The target is DEK from flowering plants (Mesangiospermae), possibly a single domain of it, and the starting design is an 86-residue minibinder.

Target sequence: MEAEAEAEAARKAEEGIEEKILGALRARVSDFKEQADSITLENVRRTLEKDLGMNAYALDAHKRFIKQSLEQV

Starting design: GEEEEEEEEEEAAEEDEPIDDAEIRILFLAYRLVDLFKEGKITDDEVTDRLFDFIDRIKARFTEEEREKLFKLAKKILERLLKKAQ

Structure prediction before any mutation:
């Protein structure tokens, strides 16, 4: 029972960060559209990190989720 | 022990590939073009033409397999966005 509660808490924490990433991404779509000629995936991650108050490079661990999210926004 | 230092040789996981950047430029260019279509400034044919022209301009840097991925992405995103705009 306690192990299941810890596993559930870990899943909720991961889902929480993904929701924060997606929200930050959607908030920036207009800015990214204006930069479409020059934008890079690295620029996207660096921008979202600042918006979310995360350390630089922290979103490299979420690279795949971000790529998938960009296709769905 | 010292074999663990070989993890640095896989720093390629931190490097984005040129195709990754091309893909997000296609996505955001498509968003921008569809906005212009919705504003009545260009036709849906012009949206398609400009997006595929962008891919044609950059495709020399990519393998045939990568080119197919870029065109497939463009087709997918345009279908979704133009359907939504209509």

The binder lays its second helix across the target. Binder I24, L27 and F28 cover a largely hydrophobic patch that includes target F32, I39, L41 and L70, while binder D21 and R25 hydrogen-bond to the target's backbone. Around them, binder D16, D20, R32 and D35 form salt bridges. All structures and outcomes here are computed predictions that no measurement has verified.

## Variant 1: D21I and Y31D

Problem: Binder D21 touches target T40 and hydrogen-bonds to the L41 backbone, while binder Y31 rests on target K33 and V73. Are D21I and Y31D tolerated without loss of predicted affinity?

Solution: No, predicted affinity falls sharply, and the model cannot place the binder reliably. Losing a hydrogen-bonding side chain or an aromatic ring could each be responsible.

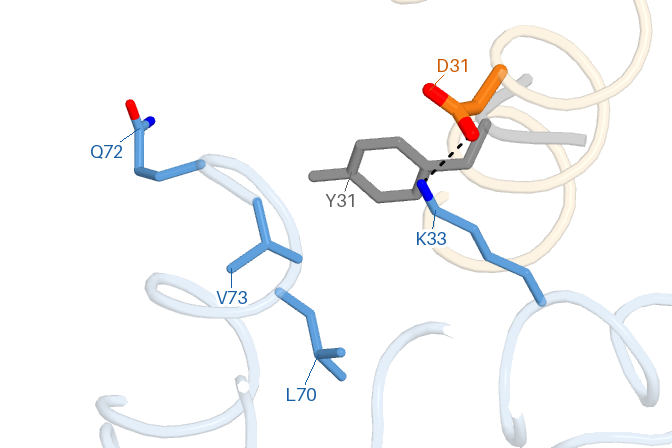
Y31D near target K33, L70 and V73, with the old side chain gray, the new one orange and target residues blue. Dashes in these pictures mark polar contacts in a single prediction; the text counts only contacts that most of the models share.

## Variant 2: D35S and K76W

Problem: Binder D35 and K76 form salt bridges with target K33 and E71, respectively. How do D35S and K76W affect modelled recognition?

Solution: Modelled recognition suffers. Binder S35 hydrogen-bonds to target K33, W76 finds no lasting partner, and binder R32 loses its bridge to target D37. Weaker charge pairing is a plausible cause.

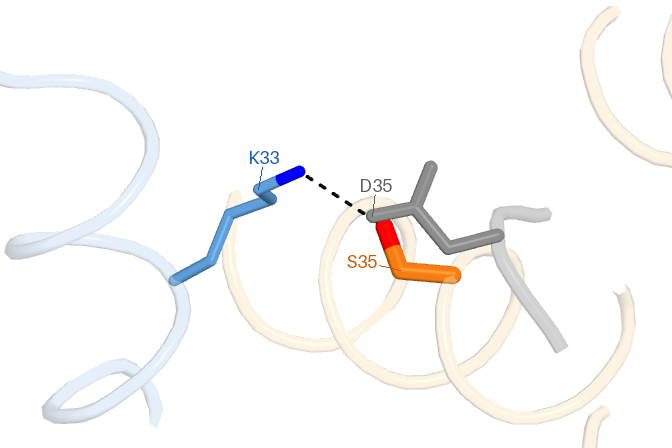
D35S beside target K33.

## Variant 3: Y31K

Problem: Y31K replaces the binder ring lying against target K33 and V73. Is a colleague right to expect poorer binding?

Solution: No, predicted binding is stronger, and this variant becomes the current lead. Binder K31 still lies against target K33 and adds a hydrogen bond to the V73 backbone. A flexible, positive side chain probably suits the exposed backbone oxygens at the end of the target chain.

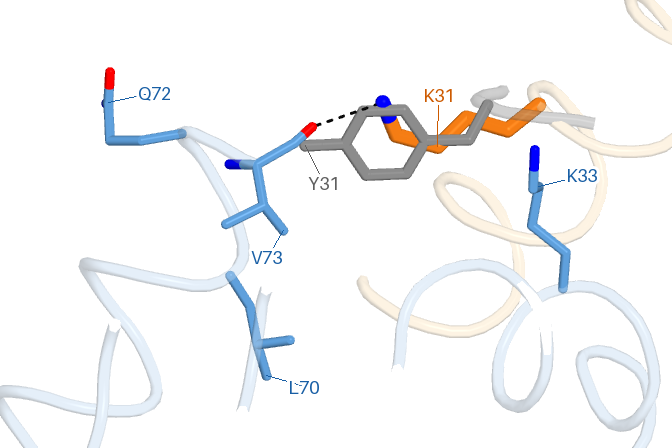
Y31K among target K33, L70, Q72 and V73.

## Variant 4: K31D

Problem: Binder K31 touches target K33 and bonds to the V73 backbone. True or false: K31D would boost predicted affinity.

Solution: False; predicted affinity drops steeply. Binder D31 gains a salt bridge with target K33 but loses the bond to V73. Reaching that backbone seems to matter more than pairing with the nearby lysine.

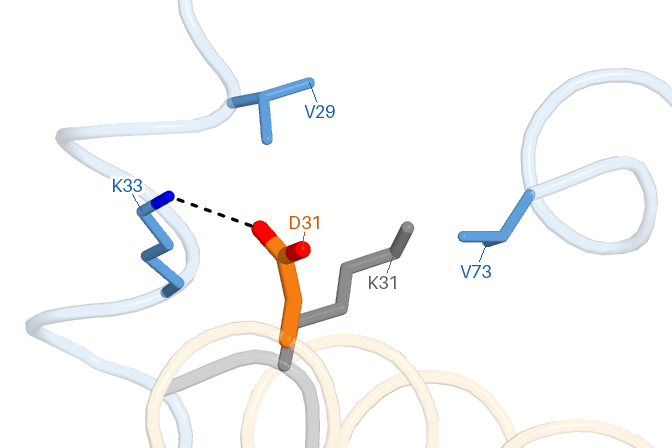
K31D near target V29, K33 and V73.

## Variant 5: I24R

Problem: Binder I24 nestles against target I39, T40, L41 and L70. Does predicted affinity survive I24R?

Solution: No, it falls heavily, and no dependable pose emerges. Arginine probably forces a long, charged group into a hydrophobic site.

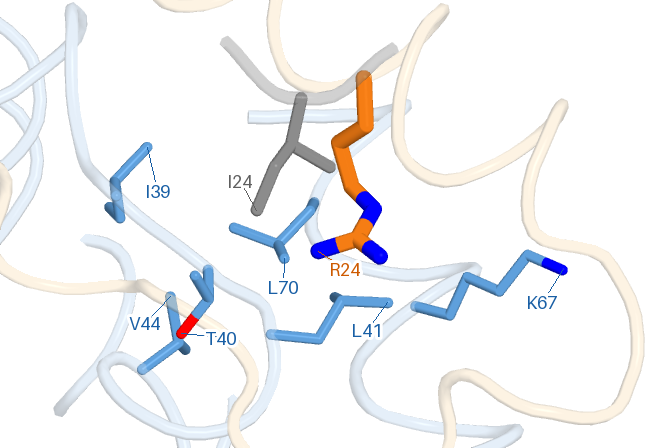
I24R overlaid on the earlier pose, with target I39, T40, L41 and L70.

## Variant 6: K31A and R32Q

Problem: Binder K31 touches target K33 and bonds to V73. Binder R32 bonds to the target's K33 and E34 backbone and pairs with D37. What do K31A and R32Q do to modelled recognition?

Solution: It suffers badly. Both new residues keep some contact with target K33, but the links to V73, E34 and D37 disappear. Either lost positive side chain could account for the decline.

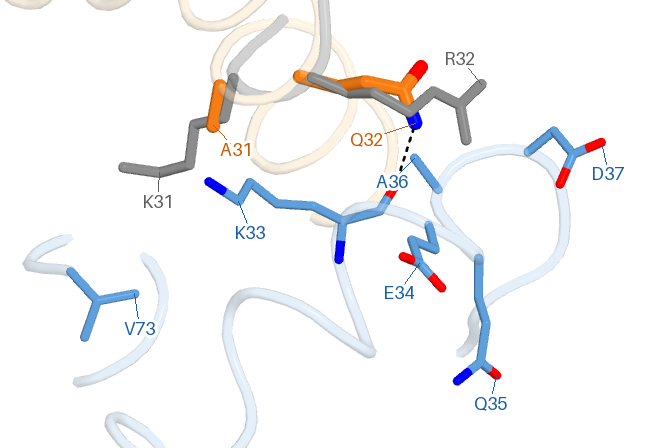
K31A and R32Q near target K33, E34, D37 and V73.

## Variant 7: R25Y

Problem: Binder R25 lies along target A36, S38 and I39, hydrogen-bonding to the I39 backbone. A colleague expects R25Y to bind more poorly than the current lead. Would you agree?

Solution: The prediction agrees, by a wide margin. Binder Y25 touches target A36, D37 and I39 without that bond, and neighbouring contacts loosen. This target loop probably favors arginine's hydrogen-bond donors over a rigid ring.

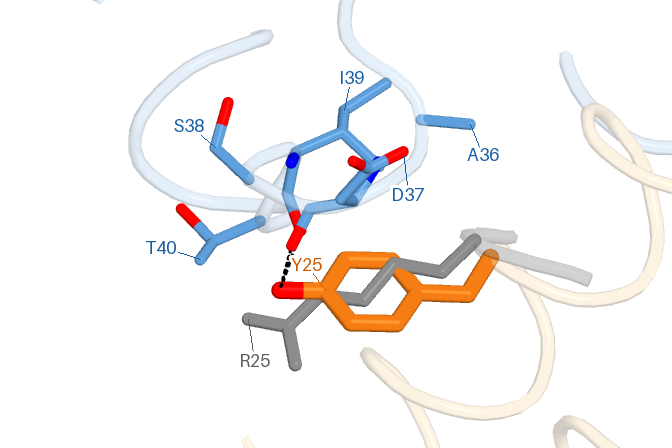
R25Y against the target loop from A36 to T40.

## Variant 8: D21Y and R32S

Problem: Binder D21 contacts target T40 and L41, and binder R32 engages target K33, E34 and D37. True or false: D21Y with R32S would raise computed affinity.

Solution: False; computed affinity plunges and the binder shifts. Binder Y21 now bonds to the target's D37 and S38 backbone, while S32 only grazes target K33. The new bonds apparently cannot replace the original anchors.

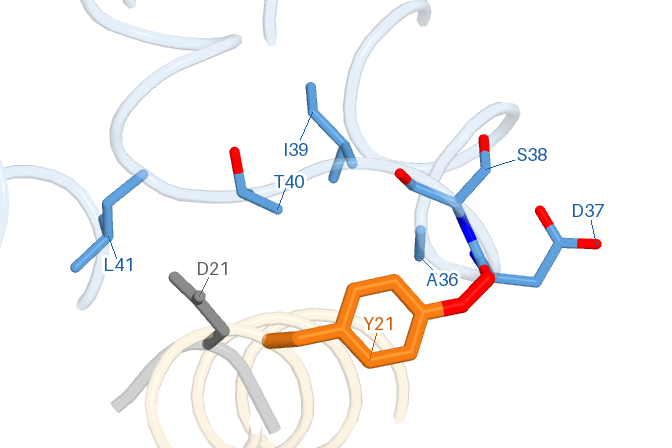
D21Y near target D37, S38, I39, T40 and L41.

## Variant 9: K31W

Problem: Binder K31 spans target K33 and the V73 backbone. Is K31W tolerated without loss of predicted affinity?

Solution: No, the predicted loss is large. Binder W31 presses against target V29, K33 and V73 but forms no backbone bond. Tyrosine also lacked that bond, so tryptophan's greater bulk may add to the cost.

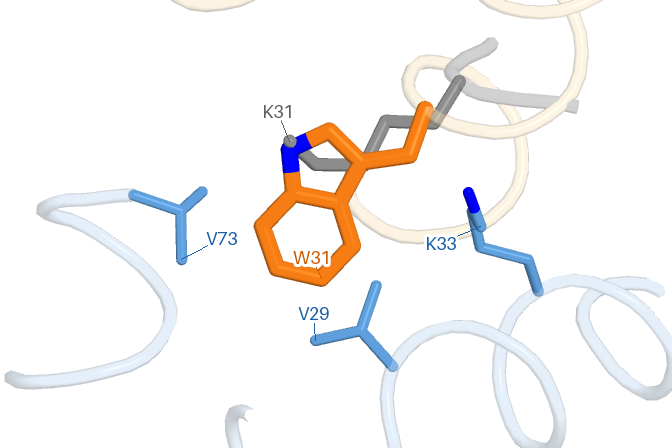
K31W beside target V29, K33 and V73.

## Variant 10: E15D

Problem: Binder E15, in a loop, only brushes target K63. How does E15D affect modelled recognition?

Solution: It looks essentially the same, and the current lead stays. Binder D15 keeps both the charge and the faint contact, which probably contributes little.

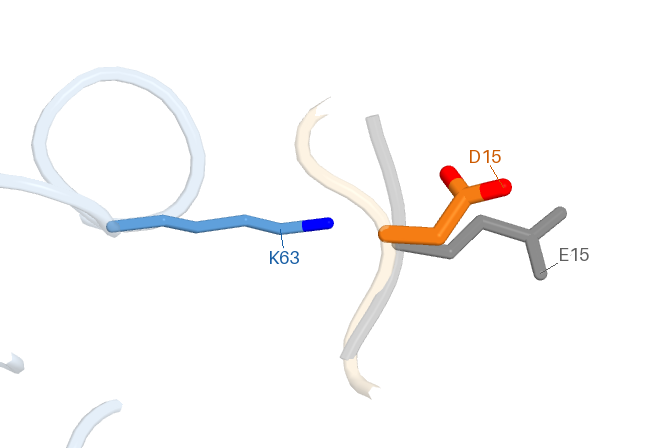
E15D near target K63.

## Variant 11: I24G and R32V

Problem: Binder I24 covers target I39, T40, L41 and L70, and binder R32 engages target K33, E34 and D37. Is a colleague right to expect poorer binding from I24G with R32V?

Solution: Yes, predicted binding is far poorer, with no trustworthy placement. Glycine removes hydrophobic packing and may weaken the helix, while valine cannot supply arginine's polar bonds. Their shares cannot be separated.

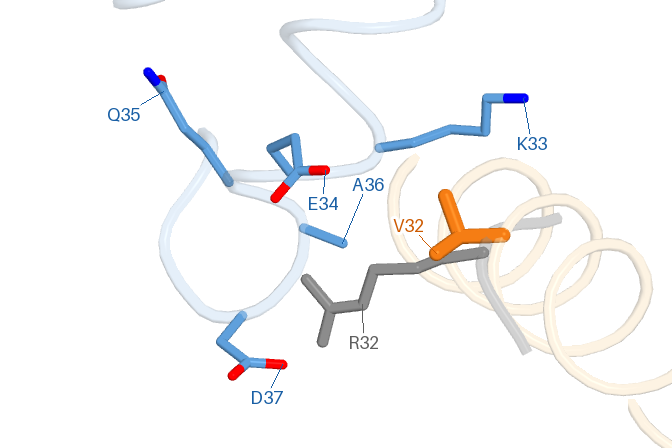
R32V overlaid on the earlier pose, with target K33 through D37.

## Variant 12: D21F and F54V

Problem: Binder D21 touches target T40 and bonds to the L41 backbone. Binder F54, in the third helix, skims target D37. True or false: D21F with F54V would boost predicted affinity.

Solution: False; it goes far down. Binder F21 keeps target T40 but loses the bond, and V54 makes no lasting target contact. The missing bond may matter, though either edit could be responsible.

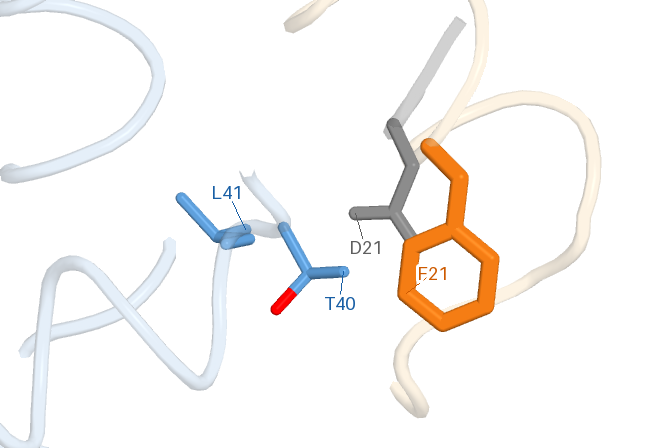
D21F beside target T40 and L41.

## Variant 13: D20W and F28V

Problem: Binder D20 pairs with target K67, and binder F28 contacts target F32, K33, A36, I39 and L70. Are D20W and F28V tolerated without loss of computed affinity?

Solution: No, much of it is lost. Binder W20 spreads over target L41, K63, R64 and K67 without a salt bridge, and V28 no longer reaches target I39 or L70. Lost charge pairing and an underfilled patch are both plausible causes.

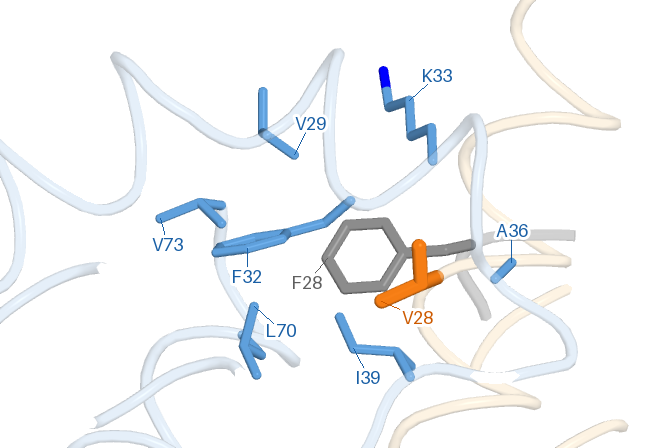
F28V facing target F32, K33, A36, I39 and L70.

## Variant 14: F54I

Problem: Binder F54 makes only glancing contact with target D37. What does F54I do to modelled recognition?

Solution: It deteriorates greatly, and the binder's position becomes uncertain. So faint a contact does not explain this. The ring may support the binder's own fold, which would also fit the result with F54V.

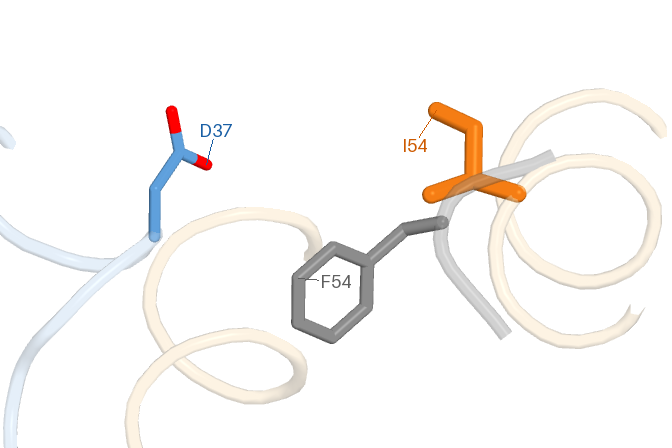
F54I overlaid on the earlier pose, near target D37.

## Variant 15: E4R

Problem: Binder E4, near the start of the chain, has no persistent target contact. A colleague predicts that E4R will weaken binding. Does the model agree?

Solution: No, predicted binding is comparable, and the current lead is kept. Binder R4 also stays clear of the target, which probably explains why reversing the charge matters so little.

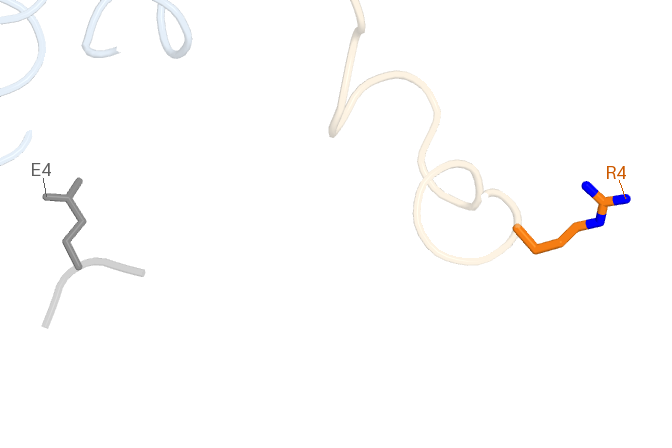
E4R with the old binder overlaid on the new pose and no target residue close enough to draw.

## Variant 16: I24V

Problem: Binder I24 sits against target I39, T40, L41 and L70. True or false: I24V would increase predicted affinity.

Solution: False; it stays level, so the edit is not carried forward. Binder V24 gives up target T40 but retains I39, L41 and L70. A slightly smaller branched hydrophobe appears sufficient.

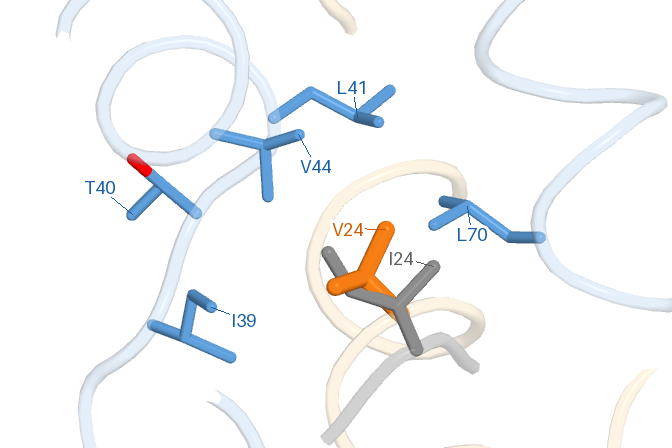
I24V among target I39, T40, L41 and L70.

## Variant 17: D20E and F28L

Problem: Binder D20 pairs with target K67, and binder F28 covers target F32, K33, A36, I39 and L70. Are D20E and F28L tolerated without loss of predicted affinity?

Solution: Yes, predicted affinity even improves, making this the current lead. Binder E20 bridges target K63 and K67 and touches L41, while L28 keeps target F32, K33 and A36. Glutamate's longer reach may help, but neither edit is tested alone. Binder L28 contacts the same residues as V28 did, so lost reach alone is unlikely to explain variant 13.

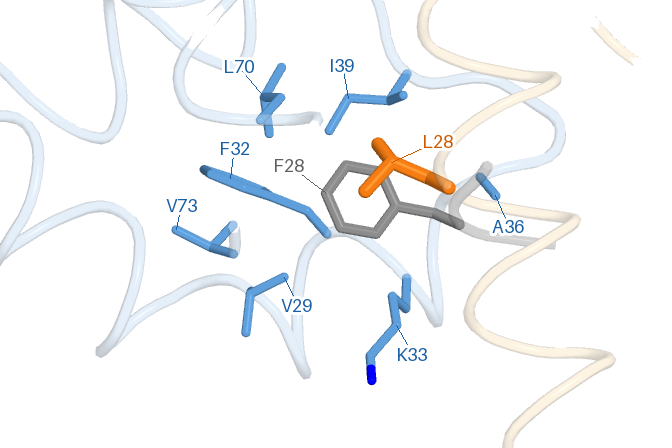
F28L facing target F32, K33, A36, I39 and L70.

## Variant 18: L28N

Problem: Binder L28 rests on target F32, K33 and A36. How does L28N affect modelled recognition?

Solution: It suffers severely, and no convincing pose is found. Asparagine is close to leucine in size, so burying its polar amide against a hydrophobic surface is the likely penalty.

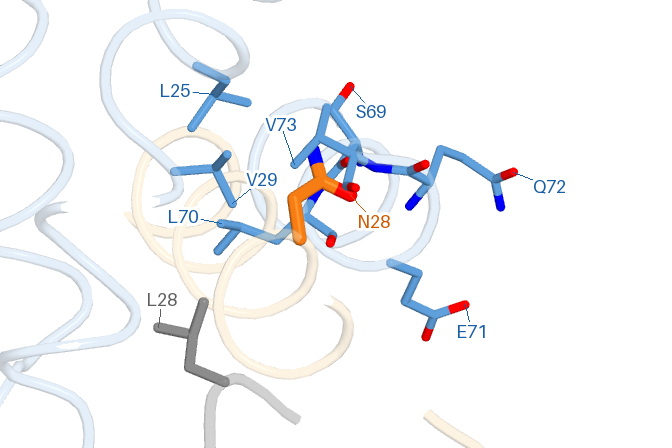
L28N overlaid on the earlier pose, near target V29, L70 and V73.

## What the target wants

The best design is variant 17, which carries Y31K, D20E and F28L. It has a confidently modelled interface and is predicted to bind far better than the start.

Final design: GEEEEEEEEEEAAEEDEPIEDAEIRILLLAKRLVDLFKEGKITDDEVTDRLFDFIDRIKARFTEEEREKLFKLAKKILERLLKKAQ

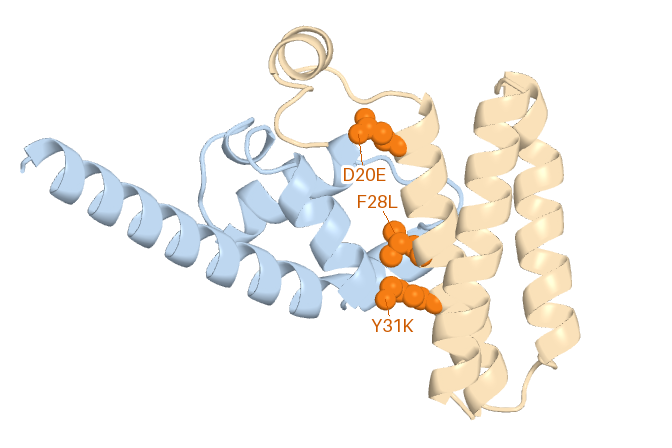
The final complex, with the target pale blue, the binder pale orange and side chains that differ from the start as orange spheres.

The predictions favor a hydrophobic centre on the binder's second helix: isoleucine or valine at 24 against target L41 and L70, and leucine or phenylalanine at 28 against target F32 and A36. The unedited binder L27 adds contact with target L70.

Around that centre, they favor binder R25 for the target's loop backbone and K31 for the backbone at the target's chain end. Binder D16 and E20 supply acids for target R45, K63 and K67. Binder D21, R32 and D35 also seem worth keeping, for target L41, D37 and K33 respectively, although they are changed only alongside other edits.

The predictions argue against arginine at binder position 24, tyrosine at 25, asparagine at 28, and aspartate or tryptophan at 31. They also favor preserving binder F54, despite its minimal contact with the target.